# Fitting a minibinder to prefoldin subunit 1

A protein surface that mixes charged and hydrophobic side chains poses an awkward problem: a binder has to cover the greasy parts without leaving charges or backbone groups stripped of water and unpaired. Here that surface belonged to prefoldin subunit 1 from flowering plants (Mesangiospermae).

Target sequence: MEIQGRMIELTAKLKQVQNQMRNKEGEKKRAFLTLEEIRPLADDANTYKSIGTSFVLEPKSVLVNEQEQKLKDSENAIASLQTSKEYIEKQIGEIMSMTVM

Starting minibinder, 93 residues: SNPPIYRAILFIERKDDKIYFALFVIYEDISVKKVNASLDKSKKDDPKIYDGDREYESLDDFLKTLEEGLKKAGFSDKAIKEILDEIRKALEQ

A script chose the mutations, applying each set to the best design so far, the incumbent. All structures and effects described here were computed predictions, and none was tested by experiment. The starting design had no reliable placement on the target.

## The first two strands and the second helix

Step 1 changed the binder's E to N at position 13, in the first strand, and E to W at position 82, in the second helix. Neither glutamate had assignable contacts. The pair left predicted affinity about where it was. The binding mode remained undefined, and the starting design was kept.

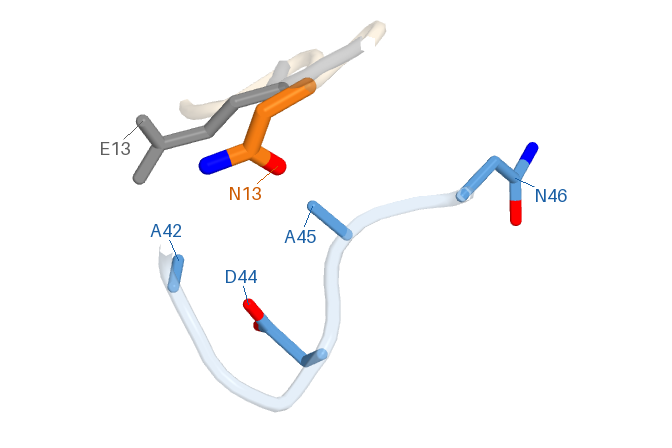
E to N at position 13 near target A42, D44, A45 and N46, with the old side chain gray, the new one orange and target residues blue. These views use one predicted model apiece and draw its polar contacts as dashes; only those that persist from model to model count as bonds in the text.

Step 2 made I to H at position 5, in a loop, and E to I at position 82, again with no known contacts to lose. Bearing these substitutions, the binder was predicted to bind less strongly. There was no dependable interface to explain why, and both were dropped.

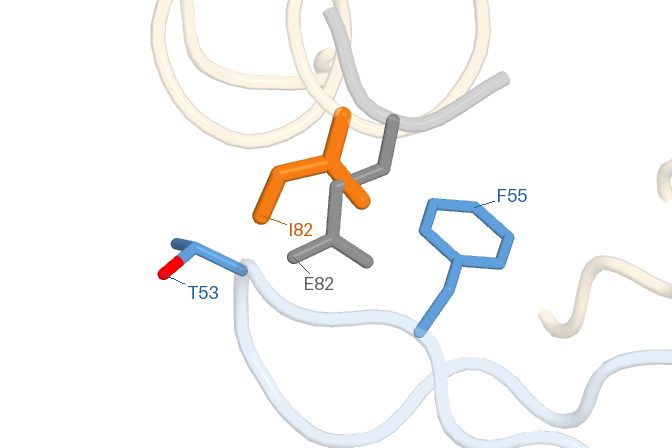
E to I at position 82, with target T53 and F55.

Step 3 made F to A at position 11 and A to F at position 22, in the first and second strands, where neither residue yet had a defined partner. Incorporating the two boosted predicted affinity greatly, and this became the incumbent. The binder now settled into a definite position, with A11 against target L41 and F22 against target E37 and L41. Moving the ring to the second strand may have let the first approach the target while keeping L41 covered, though neither mutation was tested alone.

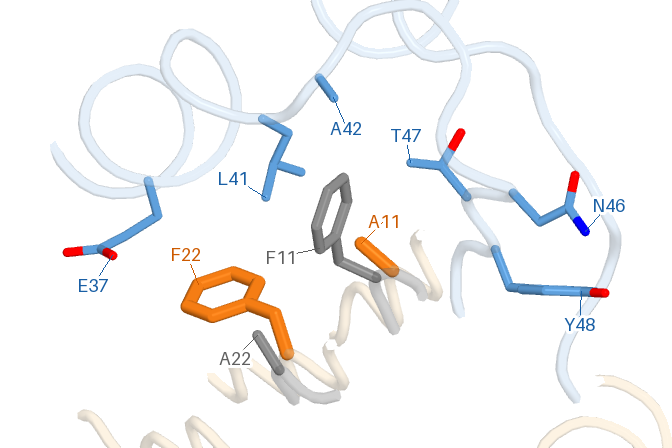
F to A at position 11 and A to F at position 22, with target E37, L41 and Y48 among the surrounding residues.

## The sheet against the target helices

Step 4 made Y to Q at position 6 and F to V at position 24. In the first strand, Y6 had rested on target R30 and hydrogen-bonded to target Q67; in the second, F24 had covered target T34 and E37. Owing to these mutations, the modelled complex weakened sharply. Q6 kept only R30 and V24 only E37. Binder I9 and I26 picked up target T34, but apparently could not compensate for the two missing rings.

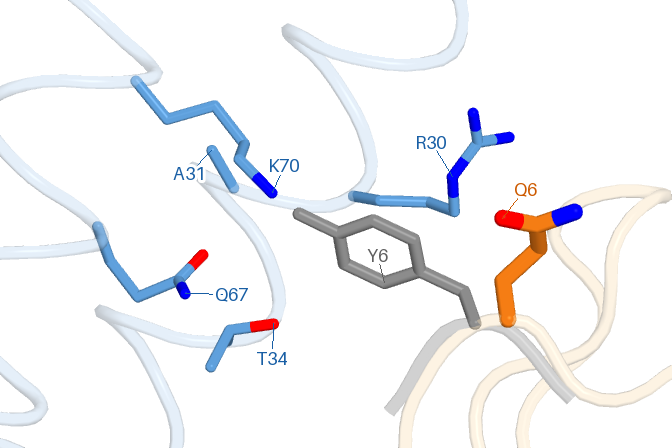
Y to Q at position 6, with target R30, T34, Q67 and K70.

Step 5 combined I to L at position 9, A to E at 11, E to K at 28 and S to E at 76. I9 had nestled among target I38, K49 and L63, and A11 against L41. In the binder's loops, the E28 backbone had hydrogen-bonded to target R30, and S76 to the target T53 backbone. The set severely weakened predicted affinity, and no credible complex remained. A carboxylate pressed against leucine was one plausible cause.

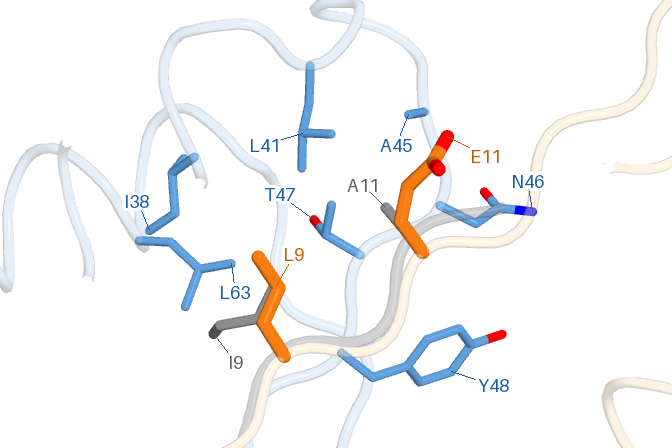
I to L at position 9 and A to E at position 11, with target I38, L41, Y48 and L63.

Step 6 made R to K at position 14, a first-strand site without persistent target contact, and E to M at position 28, whose backbone bonded to target R30. With these substitutions, the binder was predicted to bind more strongly, and both were carried forward. M28 kept the hydrogen bond and also lay against R30. That contact may have helped, but an indirect contribution from K14 could not be excluded.

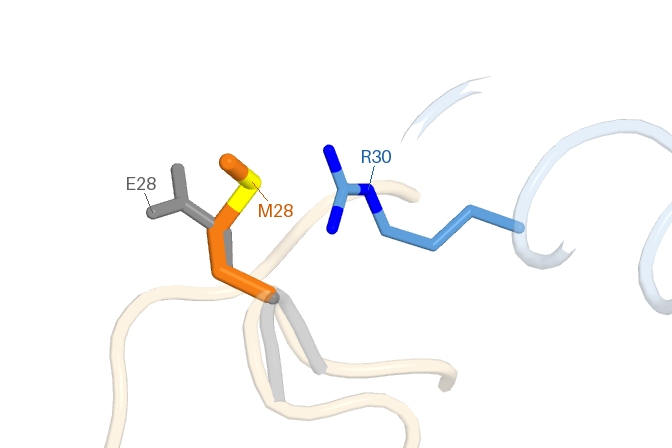
E to M at position 28, beside target R30.

## The strand pairing and its flanks

Step 7 made A to G at position 8, F to R at 22, F to Y at 24 and A to E at 79. A8 had paired backbones with target S50 and touched F55. The two phenylalanines had covered target T34, E37 and L41, and A79, in the second helix, had met target S54. Incorporating all four cut predicted affinity drastically and left the binder without a clear position. Glycine may have loosened the paired strand, while arginine brought charge to a hydrophobic contact.

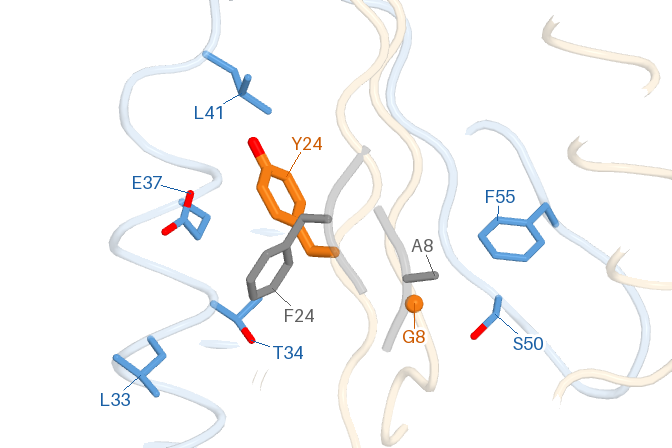
A to G at position 8 and F to Y at position 24, with target T34, E37, S50 and F55.

Step 8 made I to G at position 5, which had only grazed target S50, and I to A at position 9, which had reached target I38, K49 and L63. As a result, the predicted complex became far weaker and lost its defined geometry. The more extensive packing of I9 made its truncation the likelier cause.

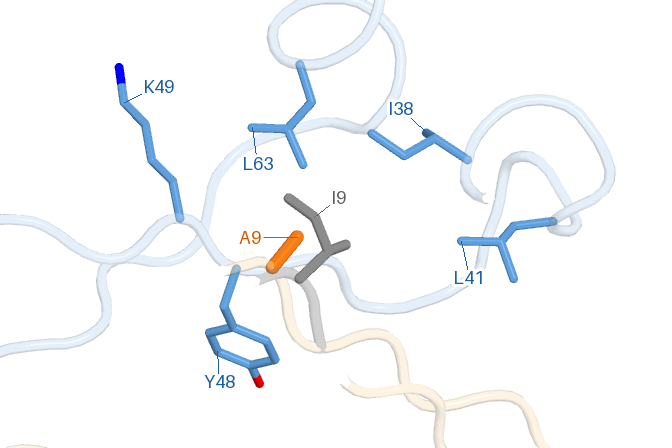
I to A at position 9, with target I38, K49 and L63.

Step 9 made R to Y at position 7, I to K at 9, F to I at 22 and E to M at 86. R7 had bonded to the target S50 backbone, close to the like charges of target K49 and K70. I9 and F22 had covered the hydrophobic patch around target I38 and L41, while E86, in the second helix, had brushed target Y48. The combination greatly weakened predicted affinity, leaving no trustworthy arrangement. Placing lysine between target I38 and L63 would probably have carried a heavy desolvation cost.

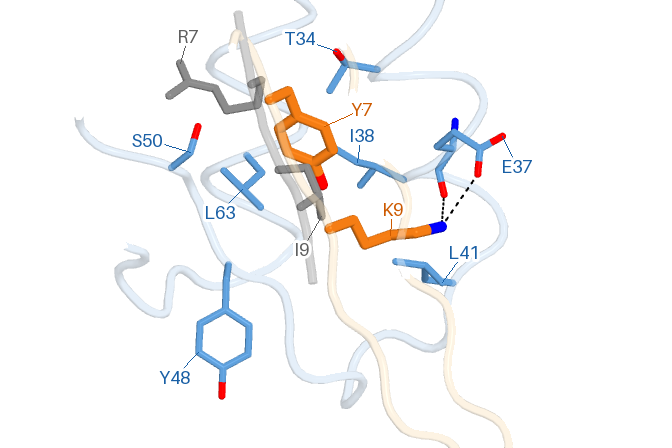
R to Y at position 7 and I to K at position 9, with target I38, S50 and L63.

Step 10 made L to I at position 10, A to H at 11, F to R at 22 and F to K at 24. L10 had paired backbones with target Y48 and leaned on Y48 and F55; the other three had covered the target helix at T34, E37 and L41. Bearing these mutations, the binder was expected to bind far less strongly and could not be placed reliably. Any attraction to target E37 seemingly failed to repay the loss of aromatic packing.

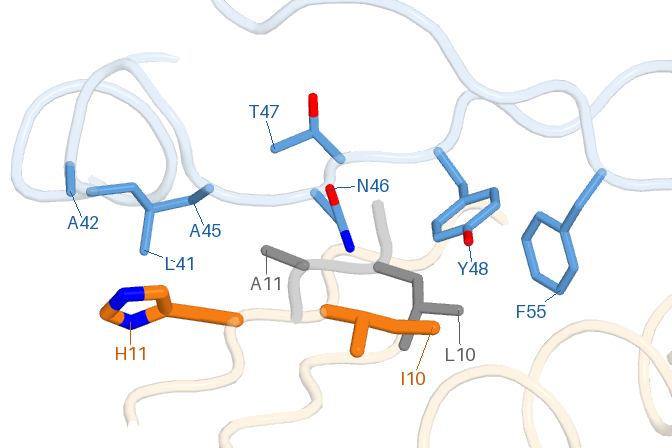
L to I at position 10 and A to H at position 11, with target L41, Y48 and F55.

Step 11 made Y to E at position 6, E to W at 13, F to I at 22 and F to M at 75. Y6 had contacted target R30 and Q67, E13 target A42 and A45, and F22 target E37 and L41. Loop residue F75 had covered target S50, T53 and F55. Incorporating the set reduced predicted affinity. E6 formed salt bridges with target R30 and K70, and W13 reached target L41 and A45, but I22 scarcely met its partners and M75 had no stable contact. The lost packing probably outweighed the gains.

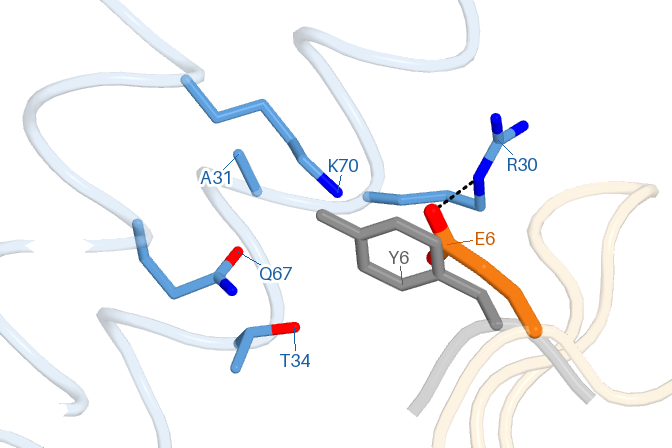
Y to E at position 6, with target R30, Q67 and K70.

Step 12 made E to T at position 13, which had sat on target A42 and A45 near the like-charged D44, and F to N at position 24, which had covered target T34 and E37. Owing to the pair, the computed complex weakened greatly and had no settled geometry. Any relief of repulsion was presumably small beside the loss of the ring.

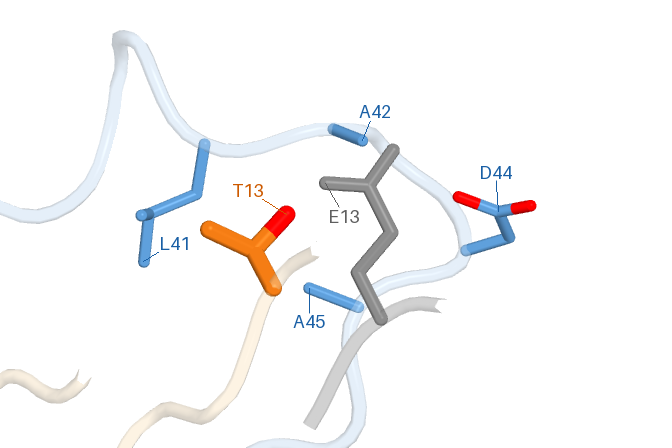
E to T at position 13, with target A42, D44 and A45.

Step 13 made A to N at position 8, previously against target S50 and F55, and F to K at position 22, previously against target E37 and L41. Together they lowered predicted affinity steeply. N8 preserved the backbone pairing, but K22 only skimmed L41, and binder I9 lost target K49 and L63. Strand pairing appeared insufficient without the packing beside it.

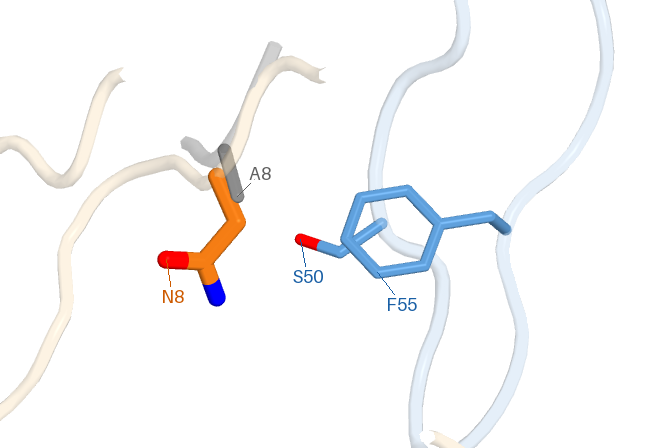
A to N at position 8, with target S50 and F55.

## The rim at target R30 and the patch around target F55

Step 14 made V to I at position 25, M to E at 28, S to T at 38 and D to N at 46. Only M28 had engaged the target steadily, through R30; the others lay in the second strand, third strand and a loop. Carrying these substitutions, the binder was predicted to bind more strongly and became the incumbent. E28 kept the backbone hydrogen bond and formed a salt bridge with R30, while the other three still made no lasting contact. The charge pairing was sensible, but step 6 had gained while removing this same glutamate, so indirect effects may have mattered.

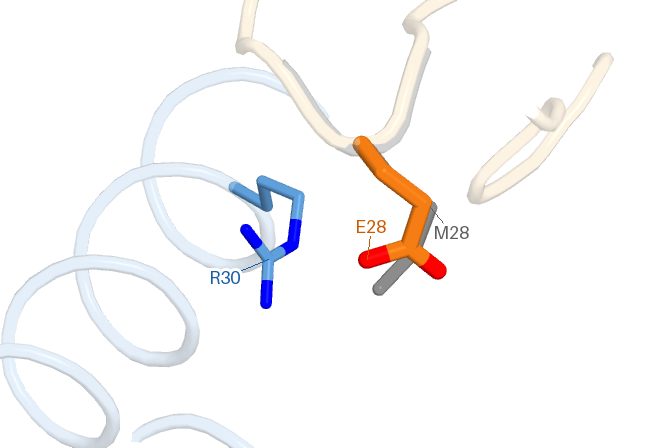
M to E at position 28, beside target R30.

Step 15 made R to T at position 7, F to H at 24, F to W at 75 and E to L at 86. R7 had contacted target K49 and S50, F24 target T34 and E37, and F75 target S50 and T53 through F55; E86 had grazed target Y48. Incorporating these sharply reduced predicted affinity. H24 hydrogen-bonded to E37 and L86 settled on Y48, but T7 made only glancing contacts and W75 retained just F55. Thinner packing on both the target's helix and its strands was the likely cost.

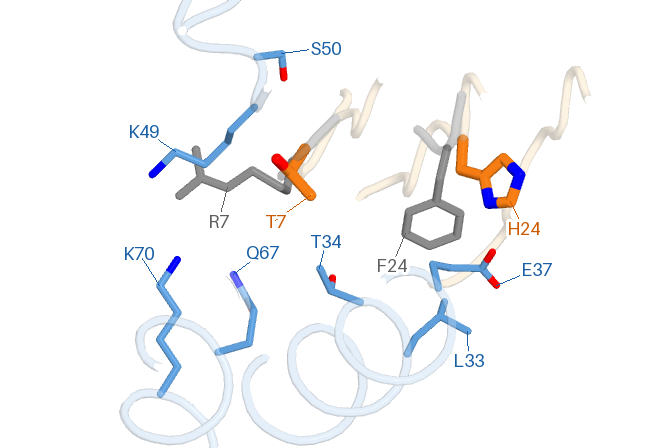
R to T at position 7 and F to H at position 24, with target T34, E37, K49 and S50.

Step 16 made L to K at position 10, which had lain on target Y48 and F55, and E to K at position 28, the salt-bridge partner of target R30. With the two lysines, the modelled complex weakened. K10 kept the leucine's contacts, but K28 retained only its backbone bond, and binder A11 lost target L41. Positive charge probably suited neither the hydrophobic site nor the neighborhood of an arginine.

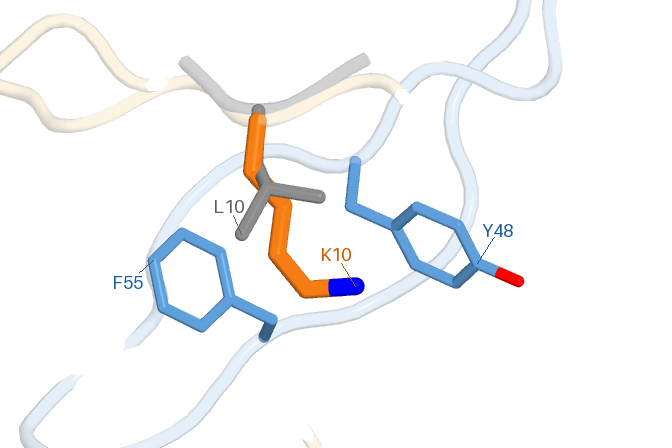
L to K at position 10, with target Y48 and F55.

Step 17 made I to L at position 26, K to R at 34, L to M at 70 and E to S at 86. In the sheet, I26 had touched target R30 and L33, and K34 had formed a salt bridge with target E37. L70, in the first helix, had met target F55, and E86 had brushed target Y48. The set greatly weakened predicted affinity. L26 lost L33, yet R34 and M70 kept their partners and S86 hydrogen-bonded to Y48. The contacts did not explain so large a drop.

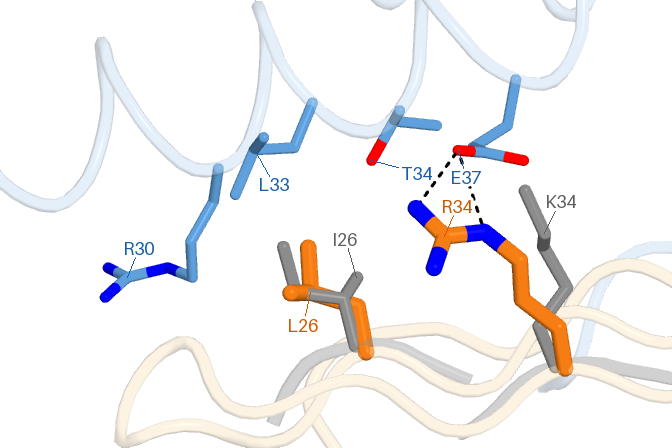
I to L at position 26 and K to R at position 34, with target R30, L33 and E37.

Step 18 made I to V at position 9, L to F at 70, A to G at 79 and E to Y at 86. I9 had contacted target I38, K49 and L63, and the others had met target F55, S54 and, faintly, Y48, respectively. Bearing these mutations, the binder was predicted to bind less strongly. F70 and Y86 rested on F55 and Y48, but V9 and G79 hardly reached the target. Added rings apparently could not offset the looser fit elsewhere.

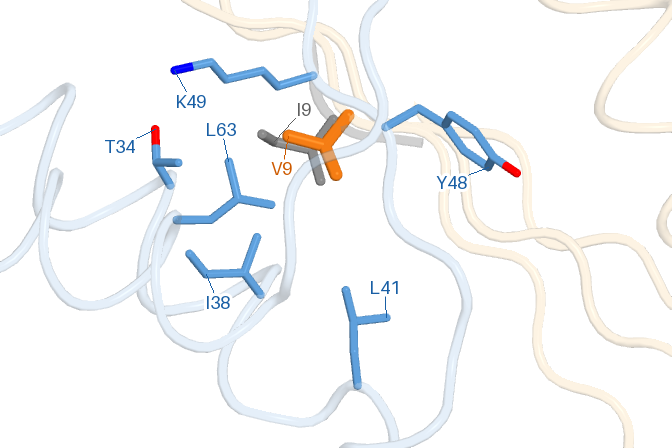
I to V at position 9, with target I38, Y48, K49 and L63.

## The interface as a whole

The best design came from step 14, with far better predicted binding than the start. It carried F to A at position 11, R to K at 14, A to F at 22, V to I at 25, S to T at 38 and D to N at 46.

Its sequence: SNPPIYRAILAIEKKDDKIYFFLFIIYEDISVKKVNATLDKSKKDNPKIYDGDREYESLDDFLKTLEEGLKKAGFSDKAIKEILDEIRKALEQ

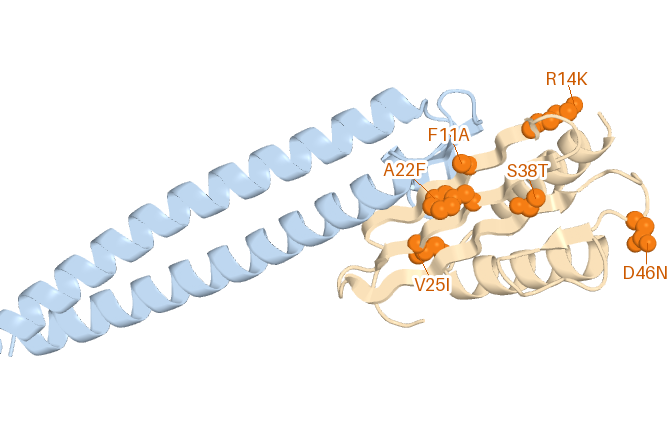
The final complex, with the target pale blue, the binder pale orange and side chains that differ from the start as orange spheres.

The predictions favored a binder that extended the target's sheet, with A8, L10 and I12 pairing backbones with target S50, Y48 and N46. Beside that seam they favored isoleucine at position 9 against target I38 and L63, a small alanine at 11, and phenylalanines at 22 and 24 over target T34, E37 and L41. Binder L10, L70, F75 and I83 supplied a hydrophobic surround for target F55. At the rim, Y6 and I26 lay against target R30, while E28 and K34 complemented the charges of target R30 and E37.

Because mutations always came in groups, these individual preferences remained inferences. On that evidence, the predictions favored keeping charge out of positions 9, 10, 11, 22 and 24, not shortening I9, and not trading away the rings at 6, 22, 24 and 75, even for new salt bridges or hydrogen bonds.